Nanobody design against a phage gp6-like head-tail connector protein

The target was a phage gp6-like head-tail connector protein from Bacillales.

Target sequence: MIHMTVDENIVKEFKEHVRISHDSENDSLKRKLVASYADIQEKCGSFDINKHSRGKELVFERTRYVINDALEYFDKNFISQLNSLSFELYEPSEEGASDETF

Starting nanobody, numbered sequentially along its chain: QVQLVESGGGLVQAGGSLRLSCAASGRSSIPLYVGWFRQAPGKEREIVGAIRNFINRTYYADSVRGRVTISRDYAQNTVYLQMNSLKPEDTAVYYCAARYERNSGALSDPSSYDYWGQGTQVTVSS

Predicted structure:
């Protein structure tokens, strides 16, 4: 079974990453992590957050930008990493589906 | 909410060149696709080309292939349309449009784009 969701372990890891020690915001943090995961996958391609450390790092950084009210800077500040992840996650099947041509 | 502003339009003689710019503001998120469309008087809005951000992929309509190039500057959140060897039939209002989702329809379909600029006039004289 593929674990493609943000679970409690991911929330715990994120809290350690940003040094949050309380549990009063866990539902809110989970929602922000879910939104970040969806955004990174929409931009770069699908990945399993539990197995892909560079993808997970970007999800965490986007979420840190969200909680610091700085989201408007995330794409620009991380464009190199987003491009690199996009290139890594490229799938030949997506290229065949690129008959999204005109 | 995002605002798109086209610039760089004007009057140019046949055989000339123009570079159009599409600057995004109000939202720093980089759109997944930016499309360039044009509309001549009495005609339907038609695709000129598009760029898929985050990877290096561009798409062009057959009518302009070989004469246009789309590029981007991520730091400025700006996309460019370089047009060379312009012809009188290229005369139109040129629009840029932004799309934030992969699977919202064909890239040539105007309804698949979420945000639109107000347009910039390009006039090519003979």
């Amino acid at each position: 079974m593929i674990h493609m969701t943000v679970d409690e372990n991911i929330v715990k890891e994120f809290k350690e990453h940003v040094r949050i020690s309380h549990d009063s915001e866990n539902d809110s943090l989970k929602r922000k992590l879910v939104a970040s995961y969806a955004d990174i996958q929409e931009k770069c391609g699908s990945f399993d957050i539990n197995k892909h450390s560079r993808g997970k790092e970007l999800v965490f950084e986007r979420t840190r930008y969200v909680i610091n009210d700085a989201l408007e800077y995330f794409d620009k500040n991380f464009i190199s990493q987003l491009n690199s992840l996009s290139f890594e996650l490229y799938e030949p099947s997506e290229e065949g589906a690129s008959d999204e041509t005109f | 909410q995002v605002q798109l502003v086209e610039s760089g339009g004007g009057l140019v003689q046949a055989g000339g060149s123009l570079r159009l710019s599409c600057a995004a503001s109000g939202r720093s998120s980089i759109p997944l696709y930016v499309g360039w469309f044009r509309q001549a008087p009495g005609k339907e809005r038609e695709i000129v080309g598009a760029i898929r951000n985050f990877i290096n992929r561009t798409y062009y309509a057959d009518s302009v292939r070989g004469r246009v190039t789309i590029s981007r500057d991520y730091a400025q959140n700006t996309v460019y349309l370089q047009m060379n060897s312009l012809k009188p039939e290229d005369t139109a209002v040129y629009y840029c449009a932004a799309r934030y989702e992969r699977n919202s329809g064909a890239l040539s379909d105007p309804s698949s784009y979420d945000y639109w600029g107000q347009g910039t006039q390009v006039t090519v004289s003979s």

All structures and binding outcomes here were computed predictions, and none was measured in an assay.

1. With I30P and L107D, the nanobody was predicted to perform far worse than the starting design, which remained the incumbent. In CDR1, I30 had lain against target D75 and I79 and hydrogen-bonded to D75 through its backbone. In CDR3, L107 had rested on target F102. Proline lacks a backbone NH and aspartate is a poor partner for an aromatic ring, so either change could have hurt. The variant had no reliable pose to check.

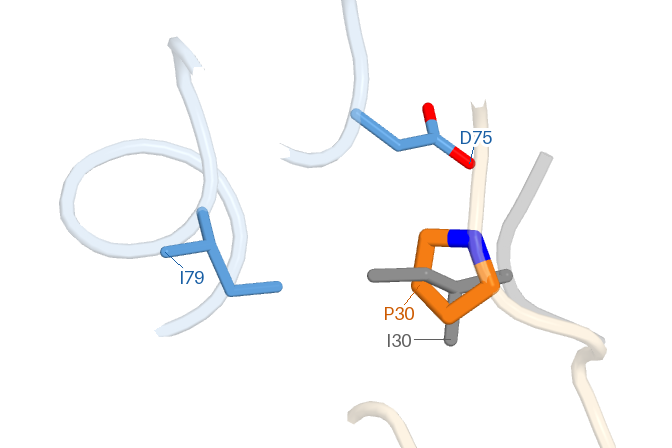
I30P laid onto the earlier design's pose near target D75 and I79, with the old side chain gray, the new one orange and target residues blue. Throughout, dashed lines are the polar contacts of just the one model drawn; the discussion ignores those that don't recur across predictions.

2. There was reason to expect weaker binding from Y33K with L107Y, and both were dropped. Y33, in CDR1, had hydrogen-bonded to target E100. Lysine could in principle pair with that acid, and tyrosine could stack on target F102 in place of L107, but the model did not settle on a convincing complex.

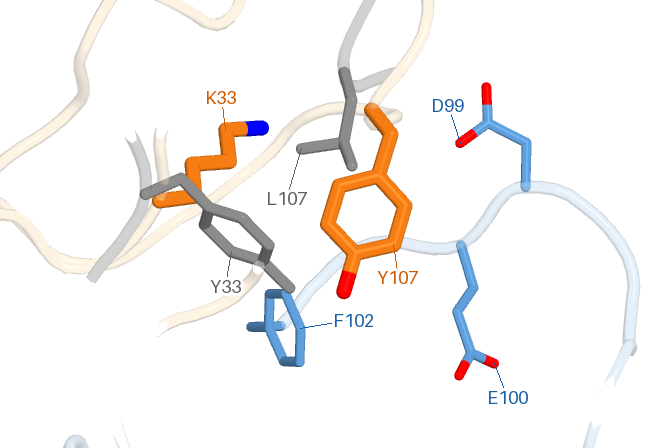
L107Y and Y33K with target D99, E100 and F102.

3. Next came Y33K with R52I, and predicted binding deteriorated sharply relative to the incumbent. R52, in CDR2, had hydrogen-bonded to the backbone of target K43, which an isoleucine side chain cannot do. That loss may have added to the loss of the tyrosine, though the pose was too uncertain to tell.

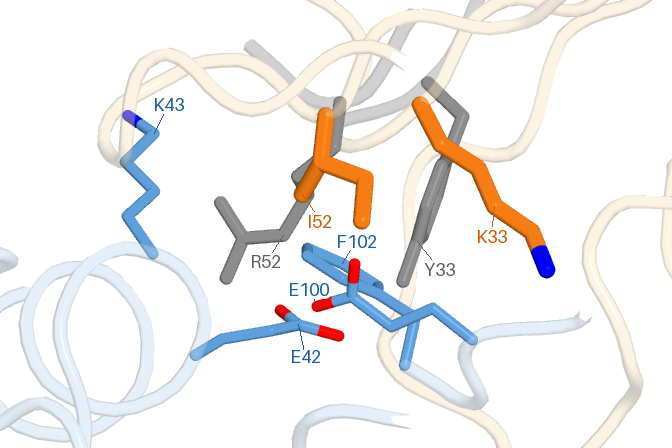
R52I and Y33K with target E42, K43, E100 and F102.

4. R57Y, in CDR2, was computed to be neutral and was not kept. The arginine had only grazed target Y90 and E95, and the tyrosine found no consistent partner, so there was apparently little to lose here at this stage. Elsewhere, binder L32 gained contact with target E42, while binder S29 lost its hydrogen bond to target D75.

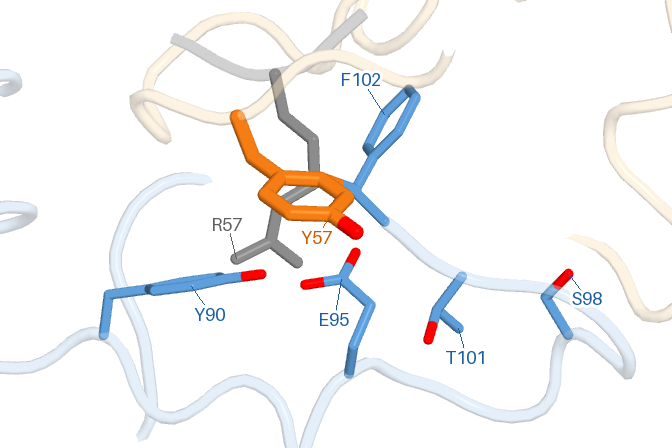
R57Y with target Y90, E95, S98, T101 and F102.

5. The Y33F and N56G variant was probably as good a binder as the incumbent, which stayed. F33 leaned on target E100 instead of hydrogen-bonding to it, and CDR2 position 56 had no lasting contact either way. Binder R52 traded its bond to the target K43 backbone for a salt bridge with E100, one of several shifts that may have cancelled out.

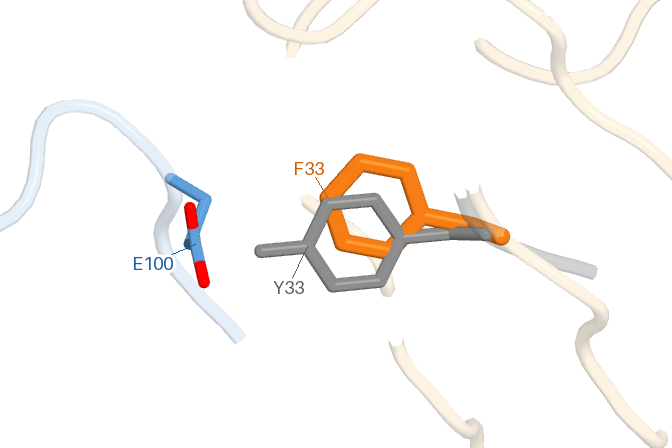
Y33F with target E100.

6. Against the target, A50L with S108G was predicted to perform on par with the incumbent, and neither was adopted. The larger L50, in CDR2, reached target F102, which alanine had hardly touched. In CDR3, however, G108 made little contact with that ring and L107 came off it. Packing around F102 seemed to have been redistributed with no net gain.

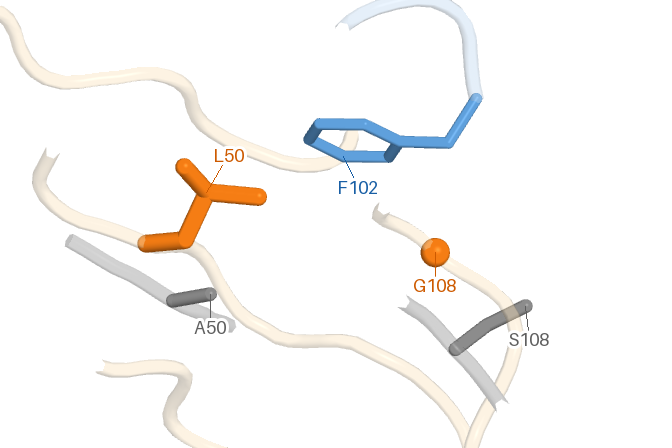
A50L and S108G with target F102.

7. L32R, in CDR1, was expected to make binding much stronger, and the variant became the incumbent. Leucine had simply rested against target K43. Arginine hydrogen-bonded to the backbone of target E42 and formed a salt bridge with E95, suggesting that a long, positive side chain suited this acidic patch. Binder S29 also switched its hydrogen bond from target D75 to K43, F54 reached target N83, and binder R102 bonded to the backbone of target Q41.

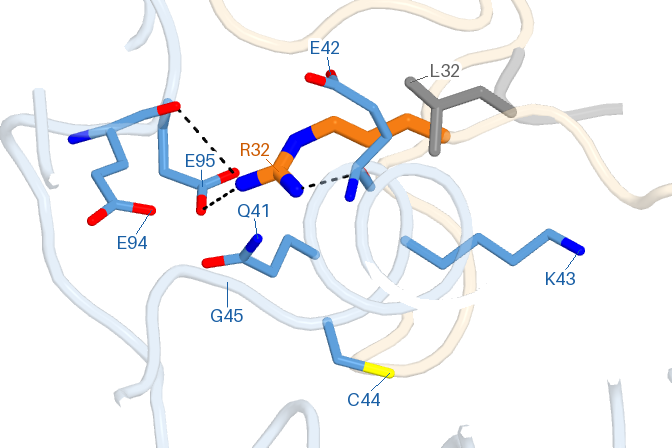
L32R with target Q41, E42, K43, E94 and E95.

8. With F54Y and Y59F, both in CDR2, modelled binding deteriorated badly, so the incumbent stood. F54 had nestled among target K43, I79, L82 and N83, while Y59 lay on target F102. One change added a hydroxyl in largely nonpolar surroundings and the other took a hydroxyl away. With no dependable pose, this step could not separate their effects.

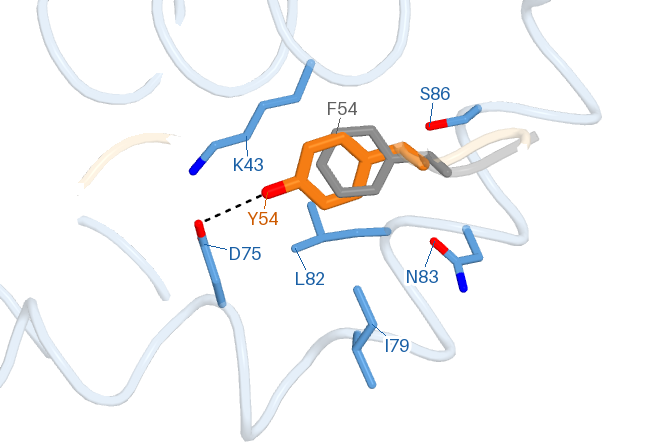
F54Y with target K43, I79, L82, N83 and S86.

9. I55L with E101R was predicted to be beneficial, and both joined L32R in the incumbent. In CDR2, leucine covered the same target residues as isoleucine: S86, F87 and Y90. Binder position 101, in CDR3, only brushed target E42 before and after. Binder R57 went from hydrogen-bonding with Y90 to packing against it, R65 reached target T101, and F54 left target I79. A better leucine fit or a more favorable charge near an acidic surface could have helped, but the contacts did not clearly explain the gain.

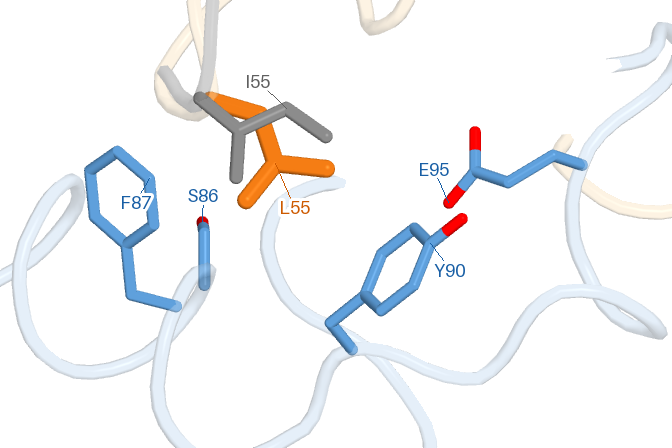
I55L with target S86, F87, Y90 and E95.

10. Versus the incumbent, the I30L and R52S variant was probably a far weaker binder. I30 had sat against target D75, while R52 by now both bonded to the target K43 backbone and formed a salt bridge with E95. Serine has neither the reach nor the charge for that role. This was a plausible cause, but no trustworthy pose emerged and the leucine could also have contributed.

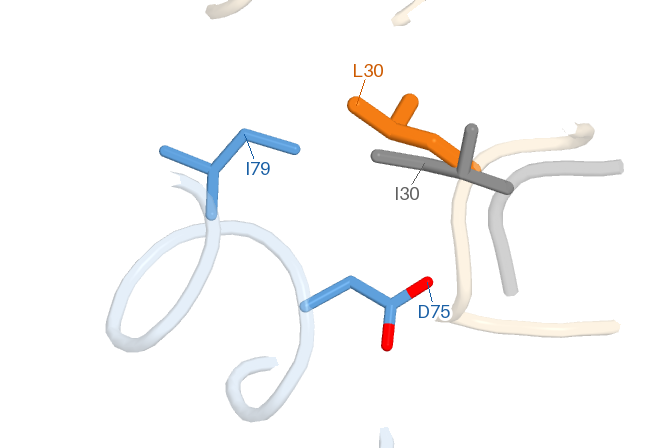
I30L with target D75 and I79.

11. R57S was predicted to perform far worse than the incumbent. Arginine had lain along target Y90, whereas serine touched F102 instead. Binder I47 and S108 both lost F102, and R65 lost target T101. Since tyrosine had been tolerated in step 4, this position may have needed a large side chain, or may have become more important as the interface changed.

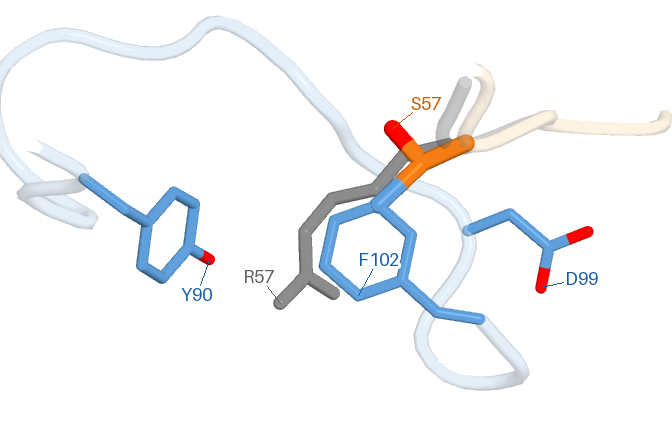
R57S with target Y90, D99 and F102.

12. There was reason to expect that S29A weakened binding, and it was discarded. The CDR1 serine had hydrogen-bonded to target K43, while alanine made only glancing contact with K43 and D75. Binder R57 regained its hydrogen bond to target Y90, but this apparently did not make up for the missing hydroxyl.

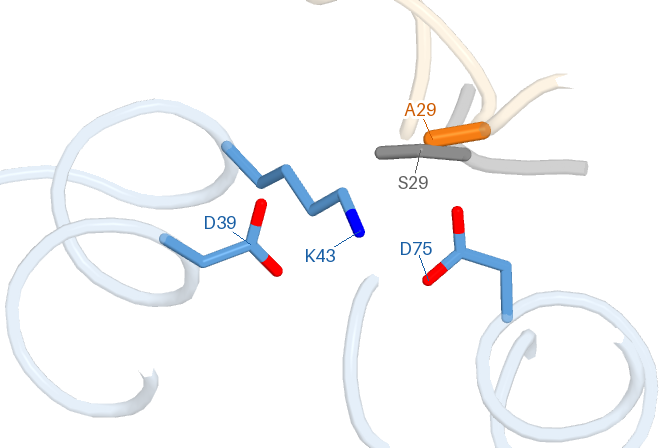
S29A with target D39, K43 and D75.

13. For Y33F with the reversion L55I, predicted binding fell well below the incumbent's. Y33 had by now been hydrogen-bonding to target E95 and the backbone of G96, whereas phenylalanine could only lie against E95. I55 kept the contacts with target S86, F87 and Y90. The tyrosine hydroxyl may have mattered more than in step 5, when it had a different partner, but the reversion could also have been costly.

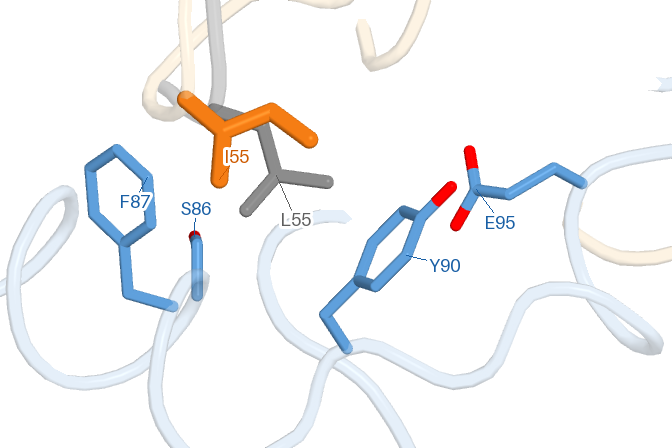
L55I with target S86, F87, Y90 and E95.

14. F54K was computed to be highly detrimental, so phenylalanine stayed. The ring had fitted against target K43, L82 and N83, and the lysine variant could not be placed with confidence. The likely problem was replacing a broad nonpolar surface with a flexible, positive side chain next to the target's own lysine.

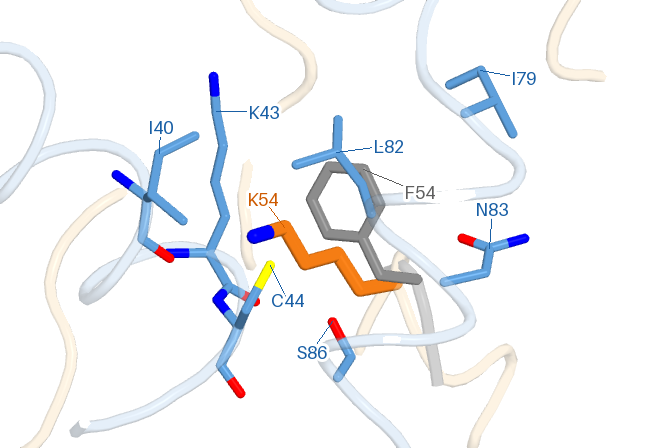
F54K laid onto the earlier design's pose, with target K43, I79, L82, N83 and S86.

15. The S29E and I30T variant was probably a much weaker binder than the incumbent. E29 formed a salt bridge with target R62, but it lost serine's hydrogen bond to K43 and sat close to the like charge of target D39. T30 kept the backbone bond to target D75 and added another through its side chain. Repulsion or the loss of isoleucine's packing may have outweighed the new polar contacts.

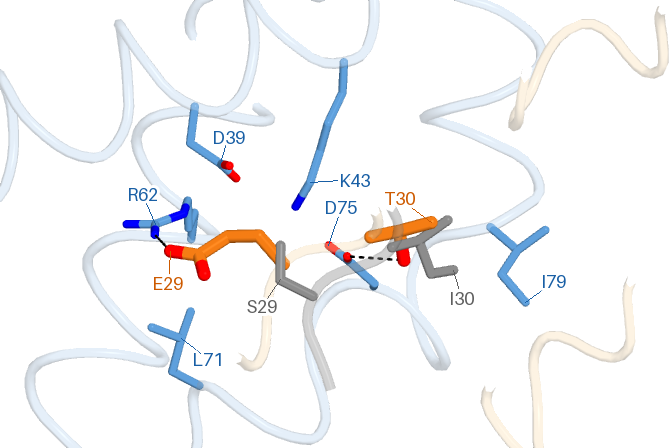
S29E and I30T with target D39, K43, R62, D75 and I79.

16. On its own, Y59F was predicted to perform far worse than the incumbent. Tyrosine had lain against target A97, D99 and F102, while phenylalanine contacted E100 and F102. Binder Y33 also abandoned target E95 and G96 for E100. Although Y59 showed no hydrogen bond of its own, its hydroxyl seemed to influence how the target's C-terminal tail lay across the binder. This change could also have accounted for step 8.

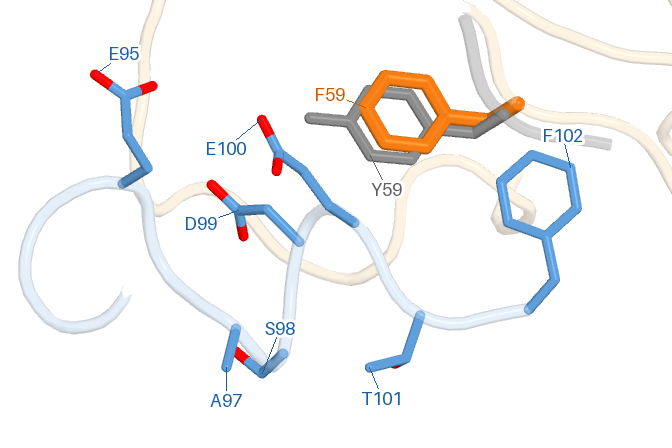
Y59F with target E95, A97, D99, E100 and F102.

17. A106R with S108I, both in CDR3, was expected to strengthen binding, and the pair was kept. Alanine had scarcely reached target G96, whereas arginine hydrogen-bonded to the backbone of target T101. Isoleucine kept serine's contact with target F102 while offering more nonpolar surface. Either could have helped to hold the tail. Binder A75 also gained a backbone hydrogen bond to target K76, while F54 lost target N83 and R65 lost T101.

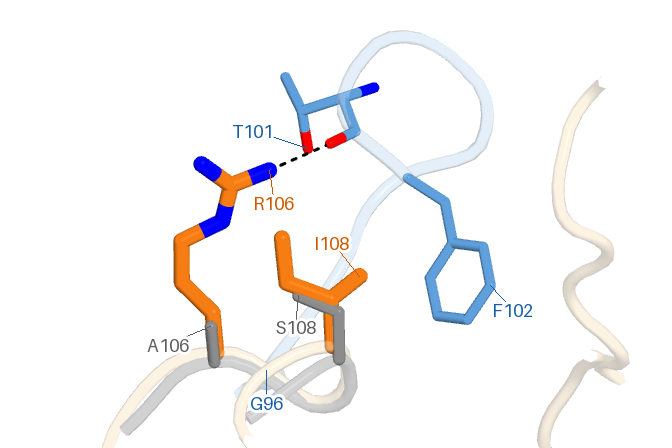
S108I and A106R with target G96, T101 and F102.

The best design overall carried L32R, I55L, E101R, A106R and S108I. It was predicted to bind far better than the start, with a confidently modelled interface.

Final sequence: QVQLVESGGGLVQAGGSLRLSCAASGRSSIPRYVGWFRQAPGKEREIVGAIRNFLNRTYYADSVRGRVTISRDYAQNTVYLQMNSLKPEDTAVYYCAARYRRNSGRLIDPSSYDYWGQGTQVTVSS

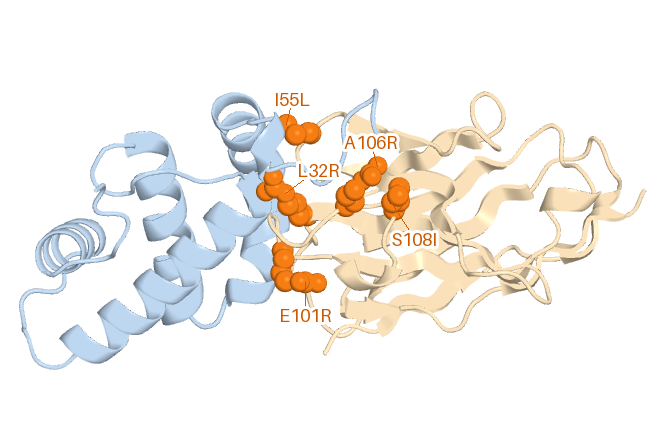
The final complex, with the target pale blue, the binder pale orange and the side chains that differ from the start as orange spheres.

Taken together, the predictions favored long, positive side chains facing the target's acidic patch. Binder R32 and R52 paired with target E95 and bonded to the backbone at E42 and K43, while binder R102 paired with E42 and E94. The best-supported gain was arginine at 32. Tyrosine at 33 added hydrogen bonds to target E95 and G96.

Along the target's helices, the predictions favored mostly nonpolar contacts: phenylalanine at 54 against K43 and L82, leucine at 55 against S86, F87 and Y90, isoleucine at 30 against D75, and framework Y74 against I79. Position 29 did best with a small polar side chain, serine, bonding to target K43.

For the target's tail, they favored surrounding F102 with binder I47, A50, Y59, L107 and I108. Binder R106 held the tail's backbone, and R57 spanned target Y90 and D99. Positions 106 and 108 changed only together, as did 55 and 101 when they were adopted, so their separate contributions remained uncertain.

The clearest things to avoid were lysine at 54, serine at 57 and the loss of the hydroxyl at 29 or 59. Proline at 30, acids at 29 or 107, lysine at 33 and replacements of R52 were also disfavored, though only in combination with other changes.